The binder covers a varied stretch of a bacterial sucrose phosphatase-like domain-containing protein. The surface includes strands bearing isoleucine, valine and tyrosine, loops rich in glycine and acidic residues, and a helix that presents two glutamates and a phenylalanine.

The target sequence: MKARLVCTDFDGTLAGENPEEPLAPEFFRWLSQSRKKAEIAWVIATGRSWESLREALVFHQAPTMPDWIITVEREIHQIKEGEAQSLEAWNKCCTETHQALFGRHGALLERIEREIGSTDEVTVIPDAGAIGLVAGSQKSIDRTHALVSEIIREHPEISTVRNGPYFRFAHVDYHKGSCLAEIQKLLDLAPSSTFIAGDNLNDLPMLQRKFGHYLACPSNSVPEVLTQVRNEGGYLAQQEAGAGIAEALFHWFPLSA

The starting design, a 63-residue minibinder: MKKYTLEEETEIIRRYANAFINVSGKAGASNLPSPLPYFPPGFDKELFKKVRREVYEEWKASQ

Predicted structure:
């Protein structure tokens, strides 16, 4: 029983909240040792752009780069020799789908901007042909999430992505899970050889058995992630962040001498 | 999408950085010197770096 694909979120999953600590040392030890025995693809699935993720990996002194990245929760790049190479067919379709979605719902987005952007300390920010919403408090972001969900209820093709105080819109078919499935198709790898870890709401789409049979979350995960990983038969780590991910990897794929 | 002046963009970035503090507390503030996990495309990257550092120093001074 071997992992052939390891997909992790970055912030809150591999990277903890203390930048002075080494980045996930036991995760990289597991990866390095396991790669001596098998080919293992490492995917980072993040809300970050590639530029932001690259800067974070350098800042944290990551020992190696991922083989693939899922950026902004919906775009795919392959990392070759430290450089990101766009998965052209997927990313073009993703861009066109989102342009059409936001064009079709321009009036709806303007309504949301008017009604929500003037209340609850919410700031409207441009986001790739649509809007993003930044709420100034936990109360405000929770209320904004509920109101936006009600407004878009009649539009099942629109989804929301939440990260901390930030809220943005996407097409329901483009998320960390569907991106991971595309990578699995390209690599001819199955869910039965796929490990997936995440800690926050934007990880819920990928934290499903249909994408990976080895699901995990660190102890700092939001309640929704803890519940979903438990319900999917995954591993709830006792340790935070990258230590928790390594805990899960060692649980299922122990190193042998 | 709306084009912002330098002053408007600076204020939006300040609100974003402060929102991290308000939502994530000390952990949010401690992350401001490092690359933040997300900022929407179209804003000036160097302005974003400058302003988030300013917000961090202001928060630190208030502690």
């Amino acid at each position: 029983m071997k992992a052939r694909l390891v997909c992790t979120d970055f912030d809150g999953t591999l990277a903890g909240e203390n930048p002075e600590e080494p980045l996930a040392p036991e995760f990289f030890r597991w990866l390095s040792q396991s790669r001596k025995k098998a080919e293992i693809a490492w995917v980072i699935a993040t809300g970050r752009s590639w530029e932001s993720l690259r800067e974070a990996l350098v800042f944290h002194q990551a020992p190696t780069m991922p083989d693939w990245i899922i950026t902004v929760e919906r775009e795919i790049h392959q990392i070759k020799e430290g450089e990101a190479q766009s998965l052209e067919a997927w990313n073009k379709c993703c861009t066109e789908t989102h342009q059409a979605l936001f064009g079709r719902h321009g009036a709806l987005l303007e309504r949301i901007e008017r009604e929500i952007g003037s209340t609850d300390e919410v700031t409207v920010i441009p986001d790739a042909g649509a809007i993003g919403l930044v709420a100034g408090s936990q109360k405000s972001i929770d209320r904004t999430h509920a109101l936006v969900s009600e407004i878009i209820r009649e539009h099942p093709e629109i989804s929301t992505v939440r990260n901390g105080p930030y809220f943005r819109f996407a097409h329901v078919d483009y998320h960390k899970g569907s991106c991971l499935a595309e990578i699995q198709k390209l690599l001819d790898l199955a869910p039965s050889s796929t490990f997936i870890a995440g800690d926050n709401l934007n990880d819920l789409p990928m934290l499903q058995r249909k994408f990976g049979h080895y699901l995990a979350c660190p102890s700092n995960s939001v309640p929704e992630v803890l519940t979903q990983v438990r319900n999917e038969g995954g591993y709830l780590a006792q340790q935070e962040a990258g230590a928790g991910i390594a805990e899960a990897l060692f649980h299922w794929f122990p190193l042998s001498a | 999408m709306k084009k912002y002046t330098l002053e408007e963009e600076t204020e939006i970035i300040r609100r974003y950085a402060n929102a991290f503090i308000n939502v994530s507390g000390k952990a949010g503030a401690s992350n401001l010197p490092s690359p933040l996990p997300y900022f929407p495309p179209g804003f000036d990257k160097e302005l974003f770096k400058k302003v988030r550092r300013e917000v961090y120093e202001e928060w630190k001074a208030s502690q």

The binder's first helix lies against target residues I125, V134, P165 and Y166. Its second helix leads into a long loop that runs past the target's R48 and P126, and its third forms salt bridges with the target's E51 and E55.

Structures and outcomes alike are computed: each verdict reflects how a predicted interface scores, with no assay behind it. Every candidate is built on the best design so far, called the template, and compared with it.

The first candidate, M1L/P37Q/P40K, scores about level with the starting design. Position 1 loses its packing against the target's P126, A130 and I131. Glutamine at 37 trades contact with target R48 for a hydrogen bond to S49, and lysine at 40 keeps target P126 but lets go of I125 and D127. The binder shifts, and its N31 gains a backbone hydrogen bond to target R48, so gains may offset losses. The template stays as it is.

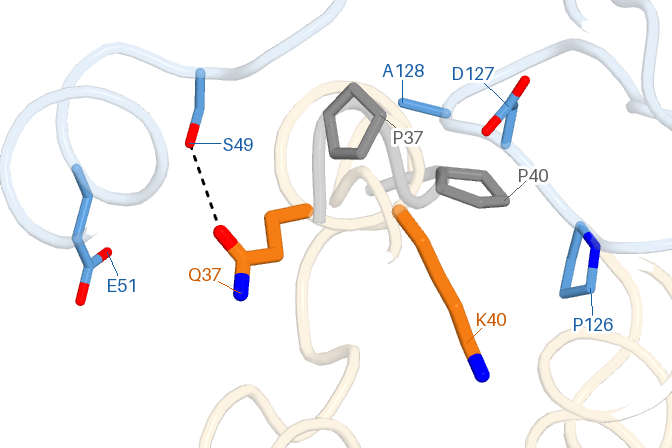
P37Q and P40K near target S49, P126 and D127, with the old binder laid onto the new pose, old side chains in gray, new ones in orange and target residues in blue. Throughout, dashed lines are the polar contacts of just the one model drawn; the text goes by what most predictions agree on, which may be fewer bonds.

V23L makes no real difference. On the first helix, valine rests against the target's S137, Q138, G164 and P165. Leucine holds on to S137 and P165 and reaches I141 in place of the others, apparently an even exchange.

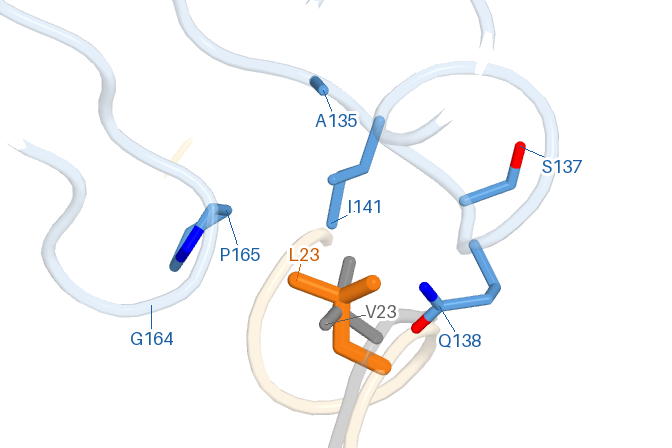
V23L among target S137, Q138, I141, G164 and P165.

P41R also ties with the template. This proline in the long loop only grazes the target's P126, and arginine only grazes D127 and A128. Despite the opposite charges, no salt bridge forms with D127.

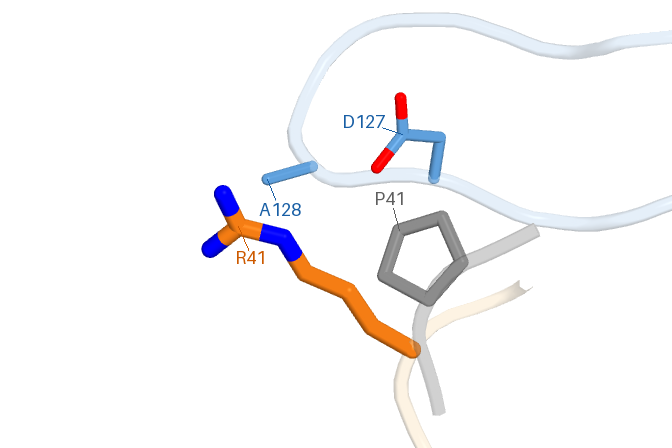
P41R beside target D127 and A128, with the old binder laid onto the new pose.

P41D scores above the template and replaces it. Unlike proline, aspartate has a backbone NH to donate, and the main chain here now hydrogen-bonds to that of target P126. The new residue also sits against the target's P126 and D127 and hydrogen-bonds to the backbone of A128 and G129. These bonds seem to outweigh the like charge on D127. Elsewhere, binder Y16 gains contact with target I125, and binder Y38 with target N163.

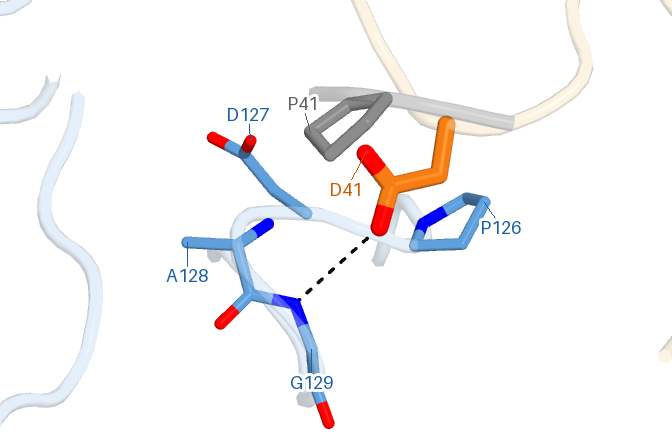
P41D against target P126, D127, A128 and G129.

With Y38L, the score holds steady and the template is unchanged. The loop's tyrosine fits against the target's G47, N163, Y166 and R168 and hydrogen-bonds to E73, N163 and N202. Leucine gives up those bonds and settles against target I125, D127 and Y166, while binder Y16 loses touch with I125. The tyrosine's polar network may be worth less than it looks.

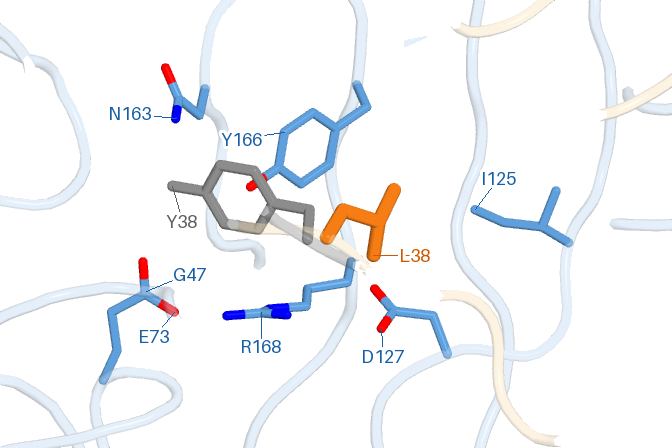
Y38L amid target E73, I125, D127, N163, Y166 and R168.

V23Q/P33M/Y38W scores below the template. Glutamine at 23 hydrogen-bonds to target Q138 but leaves S137. On the second helix, proline 33 lies against the target's P19 and F59, whereas methionine merely brushes F59. Tryptophan at 38 moves onto the same target residues as leucine, adding a hydrogen bond to D127, and the binder's Y16 and P40 both lose target I125. No single mutation can be blamed.

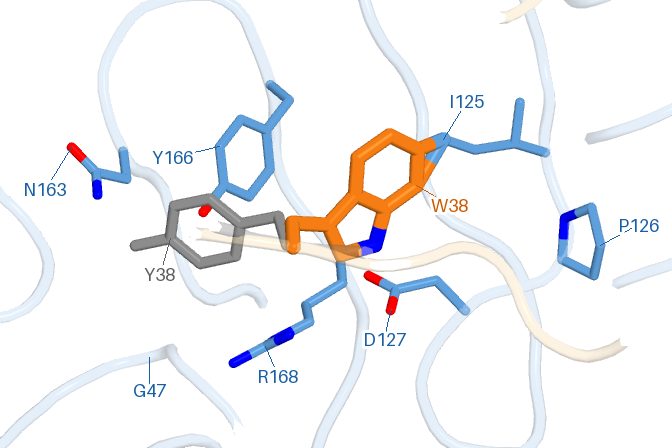
Y38W with target I125, D127, N163, Y166 and R168.

D41N, too, lands below the template. Asparagine is nearly the same shape as aspartate, yet it hardly reaches the target's P126 and D127, and the hydrogen bonds to P126, A128 and G129 all disappear. A charged carboxylate is a better acceptor for backbone NH groups than a neutral amide, which may help aspartate seat this part of the loop.

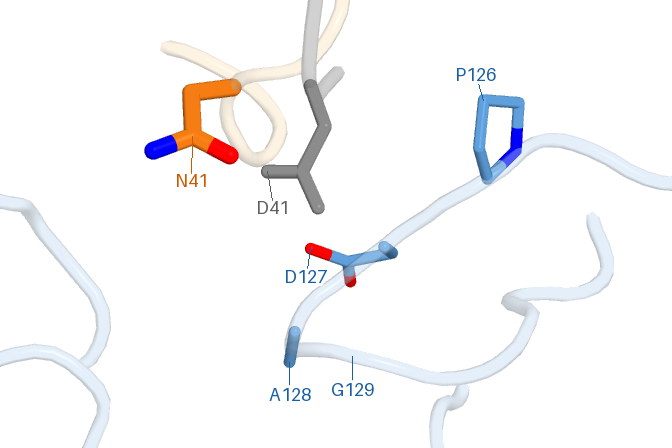
D41N next to the target segment from P126 to G129.

P37S comes out even with the template. Proline leans on the target's R48, while the small, polar serine makes only glancing contact with G47 and R48. Binder Y38 also exchanges target N163 for D127. The proline ring appears dispensable here.

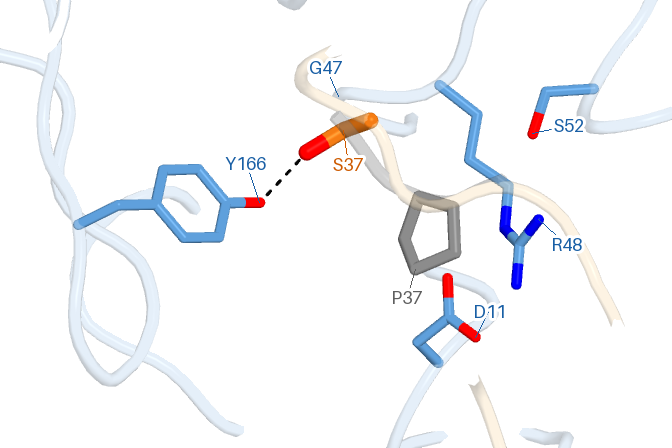
P37S near target G47, R48 and S52.

S34Y scores neither above nor below the template. Serine, on the second helix, hydrogen-bonds to target R48 and touches F59. Tyrosine keeps F59, extends to the target's P19 and bonds to E20 instead of R48. There is evidently room for a ring, but no net reward.

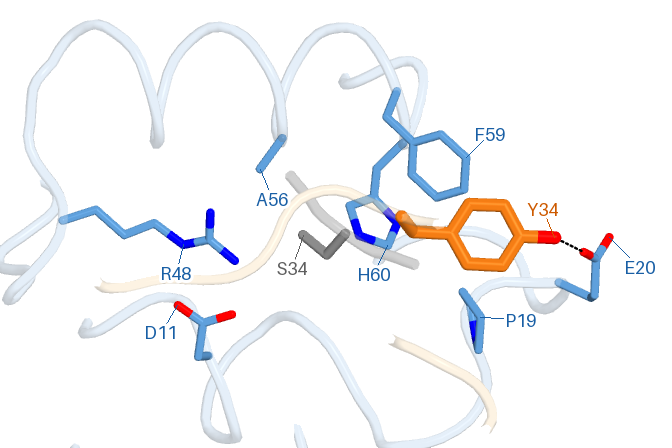
S34Y among target P19, E20, R48 and F59.

L36I leaves the score about where it was. Both residues hydrogen-bond to target S52 through their backbone, a contact that should care little about where the side chain branches.

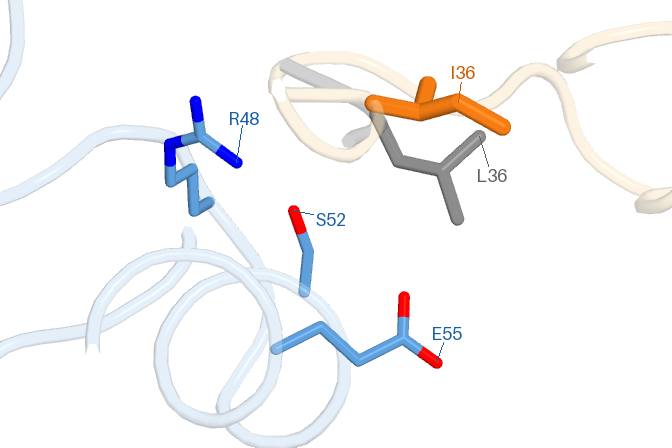
L36I beside target R48, S52 and E55.

Y38S scores on a par with the template. Serine keeps none of the tyrosine's contacts and finds no lasting ones of its own, though binder Y16 now meets target Y166. As with leucine, the result suggests that a residue can touch a great deal and still add little overall.

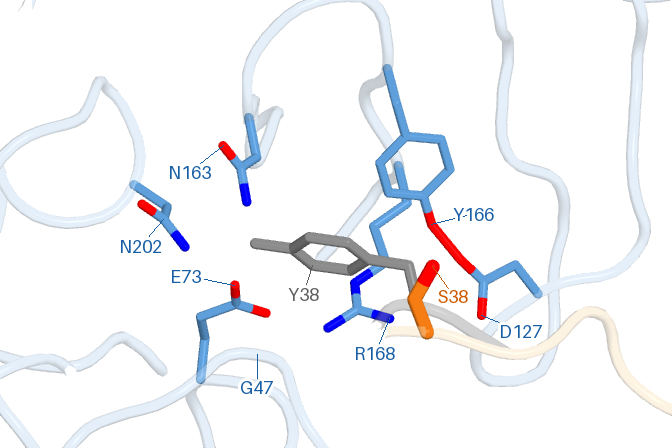
Y38S with target G47, E73, N163, Y166, R168 and N202.

F20V/S30Y/D41V is another draw, so P41D remains the only mutation carried forward. Valine at 20 still touches target P165. Tyrosine at 30 gives up serine's hydrogen bond to target E17 and lies against P19. Valine at 41 loses the bonds to target A128 and G129 but, unlike asparagine, preserves the main-chain bond to P126. That bond may be the important one, although the accompanying mutations could be masking a cost.

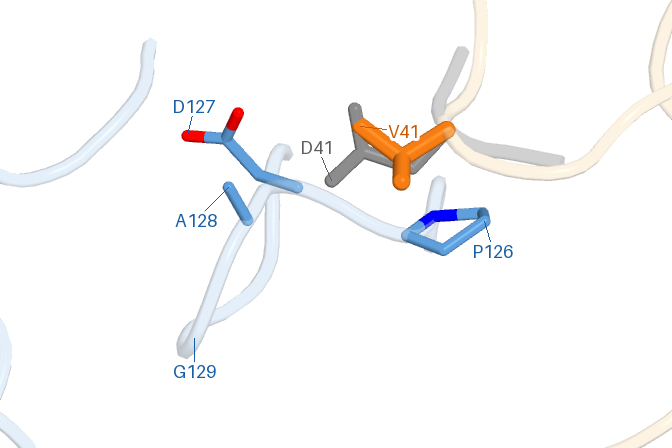
D41V facing target P126, D127, A128 and G129.

P35G scores far above the template and takes its place. At the start of the long loop, proline makes backbone hydrogen bonds to target R48 and S52 and rests against E55 and A56. Glycine keeps only the bond to R48. Next door, however, binder S34 gains a backbone bond to R48 and contact with target H60. Binder Y16 also picks up target Y166, while Y38 loses its bond to target N163. The contacts alone do not explain so large a gain. Perhaps glycine allows a more relaxed backbone shape than proline's ring permits.

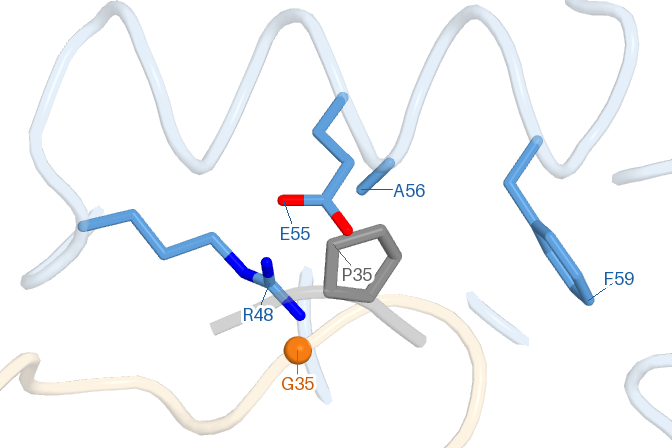
P35G near target R48, E55, A56 and F59.

Y38E falls below this new template. Tyrosine hydrogen-bonds to the target's E73, whereas glutamate brings a negative charge close to it and retains packing only with target Y166. Binder S34 also loses target H60. Since leucine and serine were tolerated at 38 on the previous template, repulsion is a likelier cause than the missing ring.

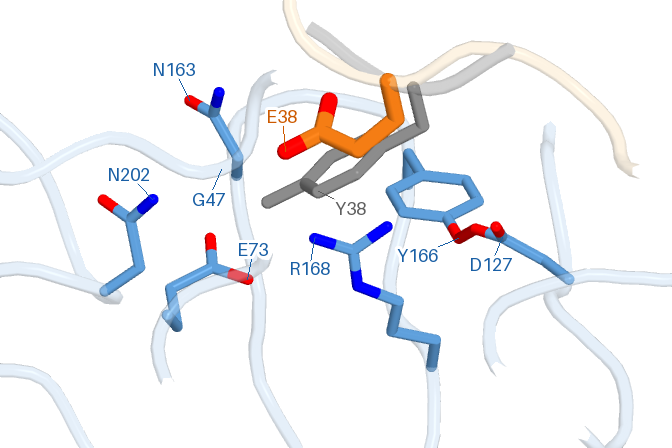
Y38E amid target E73, D127, N163, Y166 and R168.

A19L drops far below the template. Alanine on the first helix sits against the target's P165, and with leucine the binder can no longer be placed reliably on the target. A bulky, branched side chain may fit poorly where the helix comes so close, but there are no trustworthy new contacts to confirm this.

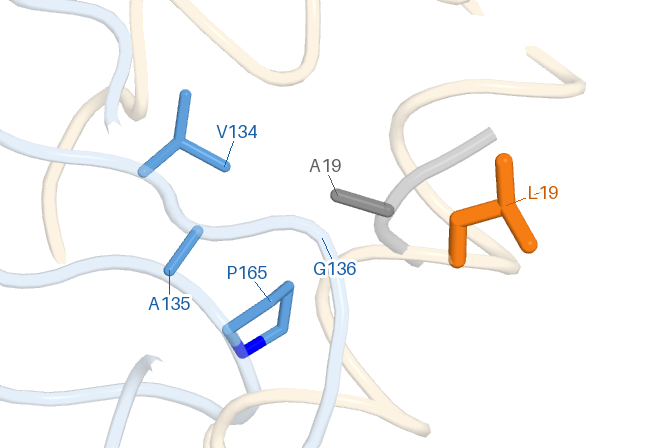
A19L, with the variant laid onto the earlier design's pose, beside target V134, A135, G136 and P165.

Y16I/S24L/Y38L scores above the template, and all three mutations are carried forward. Isoleucine at 16 keeps the target's I125 and V134 but releases Y166. Serine 24, further along the first helix, has no stable partner, while leucine there reaches target G164 and P165. Leucine at 38 covers target I125 and Y166, and binder S30 and L36 gain hydrogen bonds to target G16 and S52, respectively. Broader hydrophobic coverage is a plausible explanation. Y38L alone was neutral on an earlier template and the other two are never tested separately, so the credit belongs to the set.

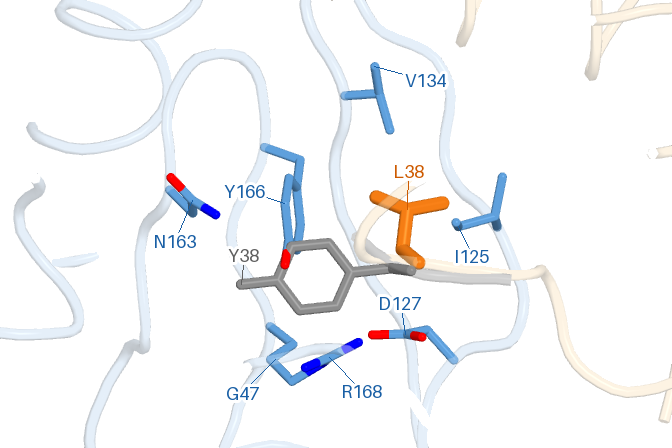
Y38L with target I125, V134, N163, Y166 and R168.

A19Q roughly matches the template and is not kept. In place of alanine's contact with target P165, glutamine lies along V134, A135 and G136, hydrogen-bonding to the target's T123 and the backbone of E121 and V134. Losses may balance this, including binder N22's bond to target G136. Size alone therefore cannot account for the leucine result: a flexible side chain with a polar tip seems able to find another resting place.

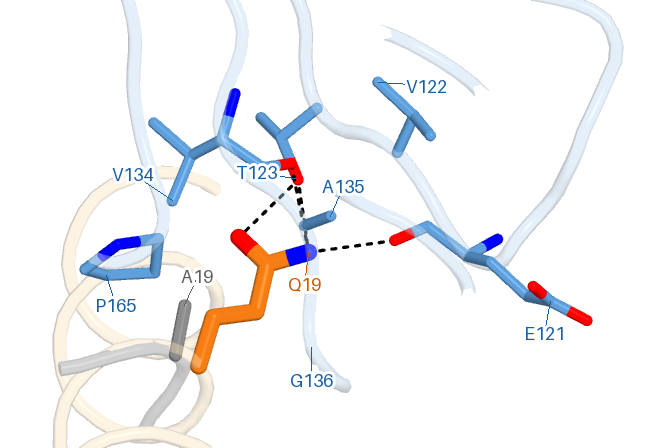
A19Q among target E121, T123, V134, G136 and P165.

The best design overall is Y16I/S24L/P35G/Y38L/P41D, which scores far above the start and has a confidently predicted interface.

Its sequence: MKKYTLEEETEIIRRIANAFINVLGKAGASNLPSGLPLFPDGFDKELFKKVRREVYEEWKASQ

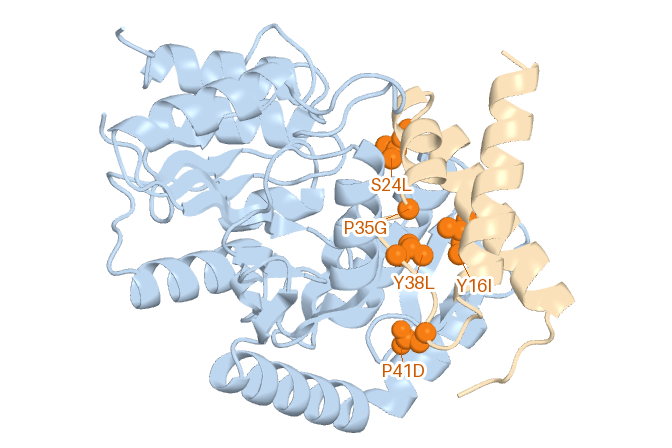
The whole final complex, with the target in pale blue, the binder in pale orange and side chains that differ from the start as orange spheres.

Against this target, the predictions favor a first helix with a hydrophobic face. Binder I12 and I16 cover the target's T123, I125 and V134, while binder A19, F20, V23 and L24 gather around target P165. Position 19 accepts alanine or glutamine, and leucine is the residue to avoid there. At the other side of the interface, the binder's positively charged K45, R52 and K60 pair with target E51, E55 and E20, though no candidate tests their worth.

In the long loop, the predictions chiefly reward backbone fit. They favor glycine at 35, within a stretch whose main chain bonds to target R48 and S52. At 41 they favor a residue that pairs its backbone with target P126: aspartate has the best support, valine may serve, and proline, arginine and asparagine fall short. Positions 34, 36 and 37 tolerate the substitutions tried. Position 38 accepts neutral residues as different as tyrosine, serine and leucine, but glutamate, which brings a negative charge up to the target's E73, is best avoided.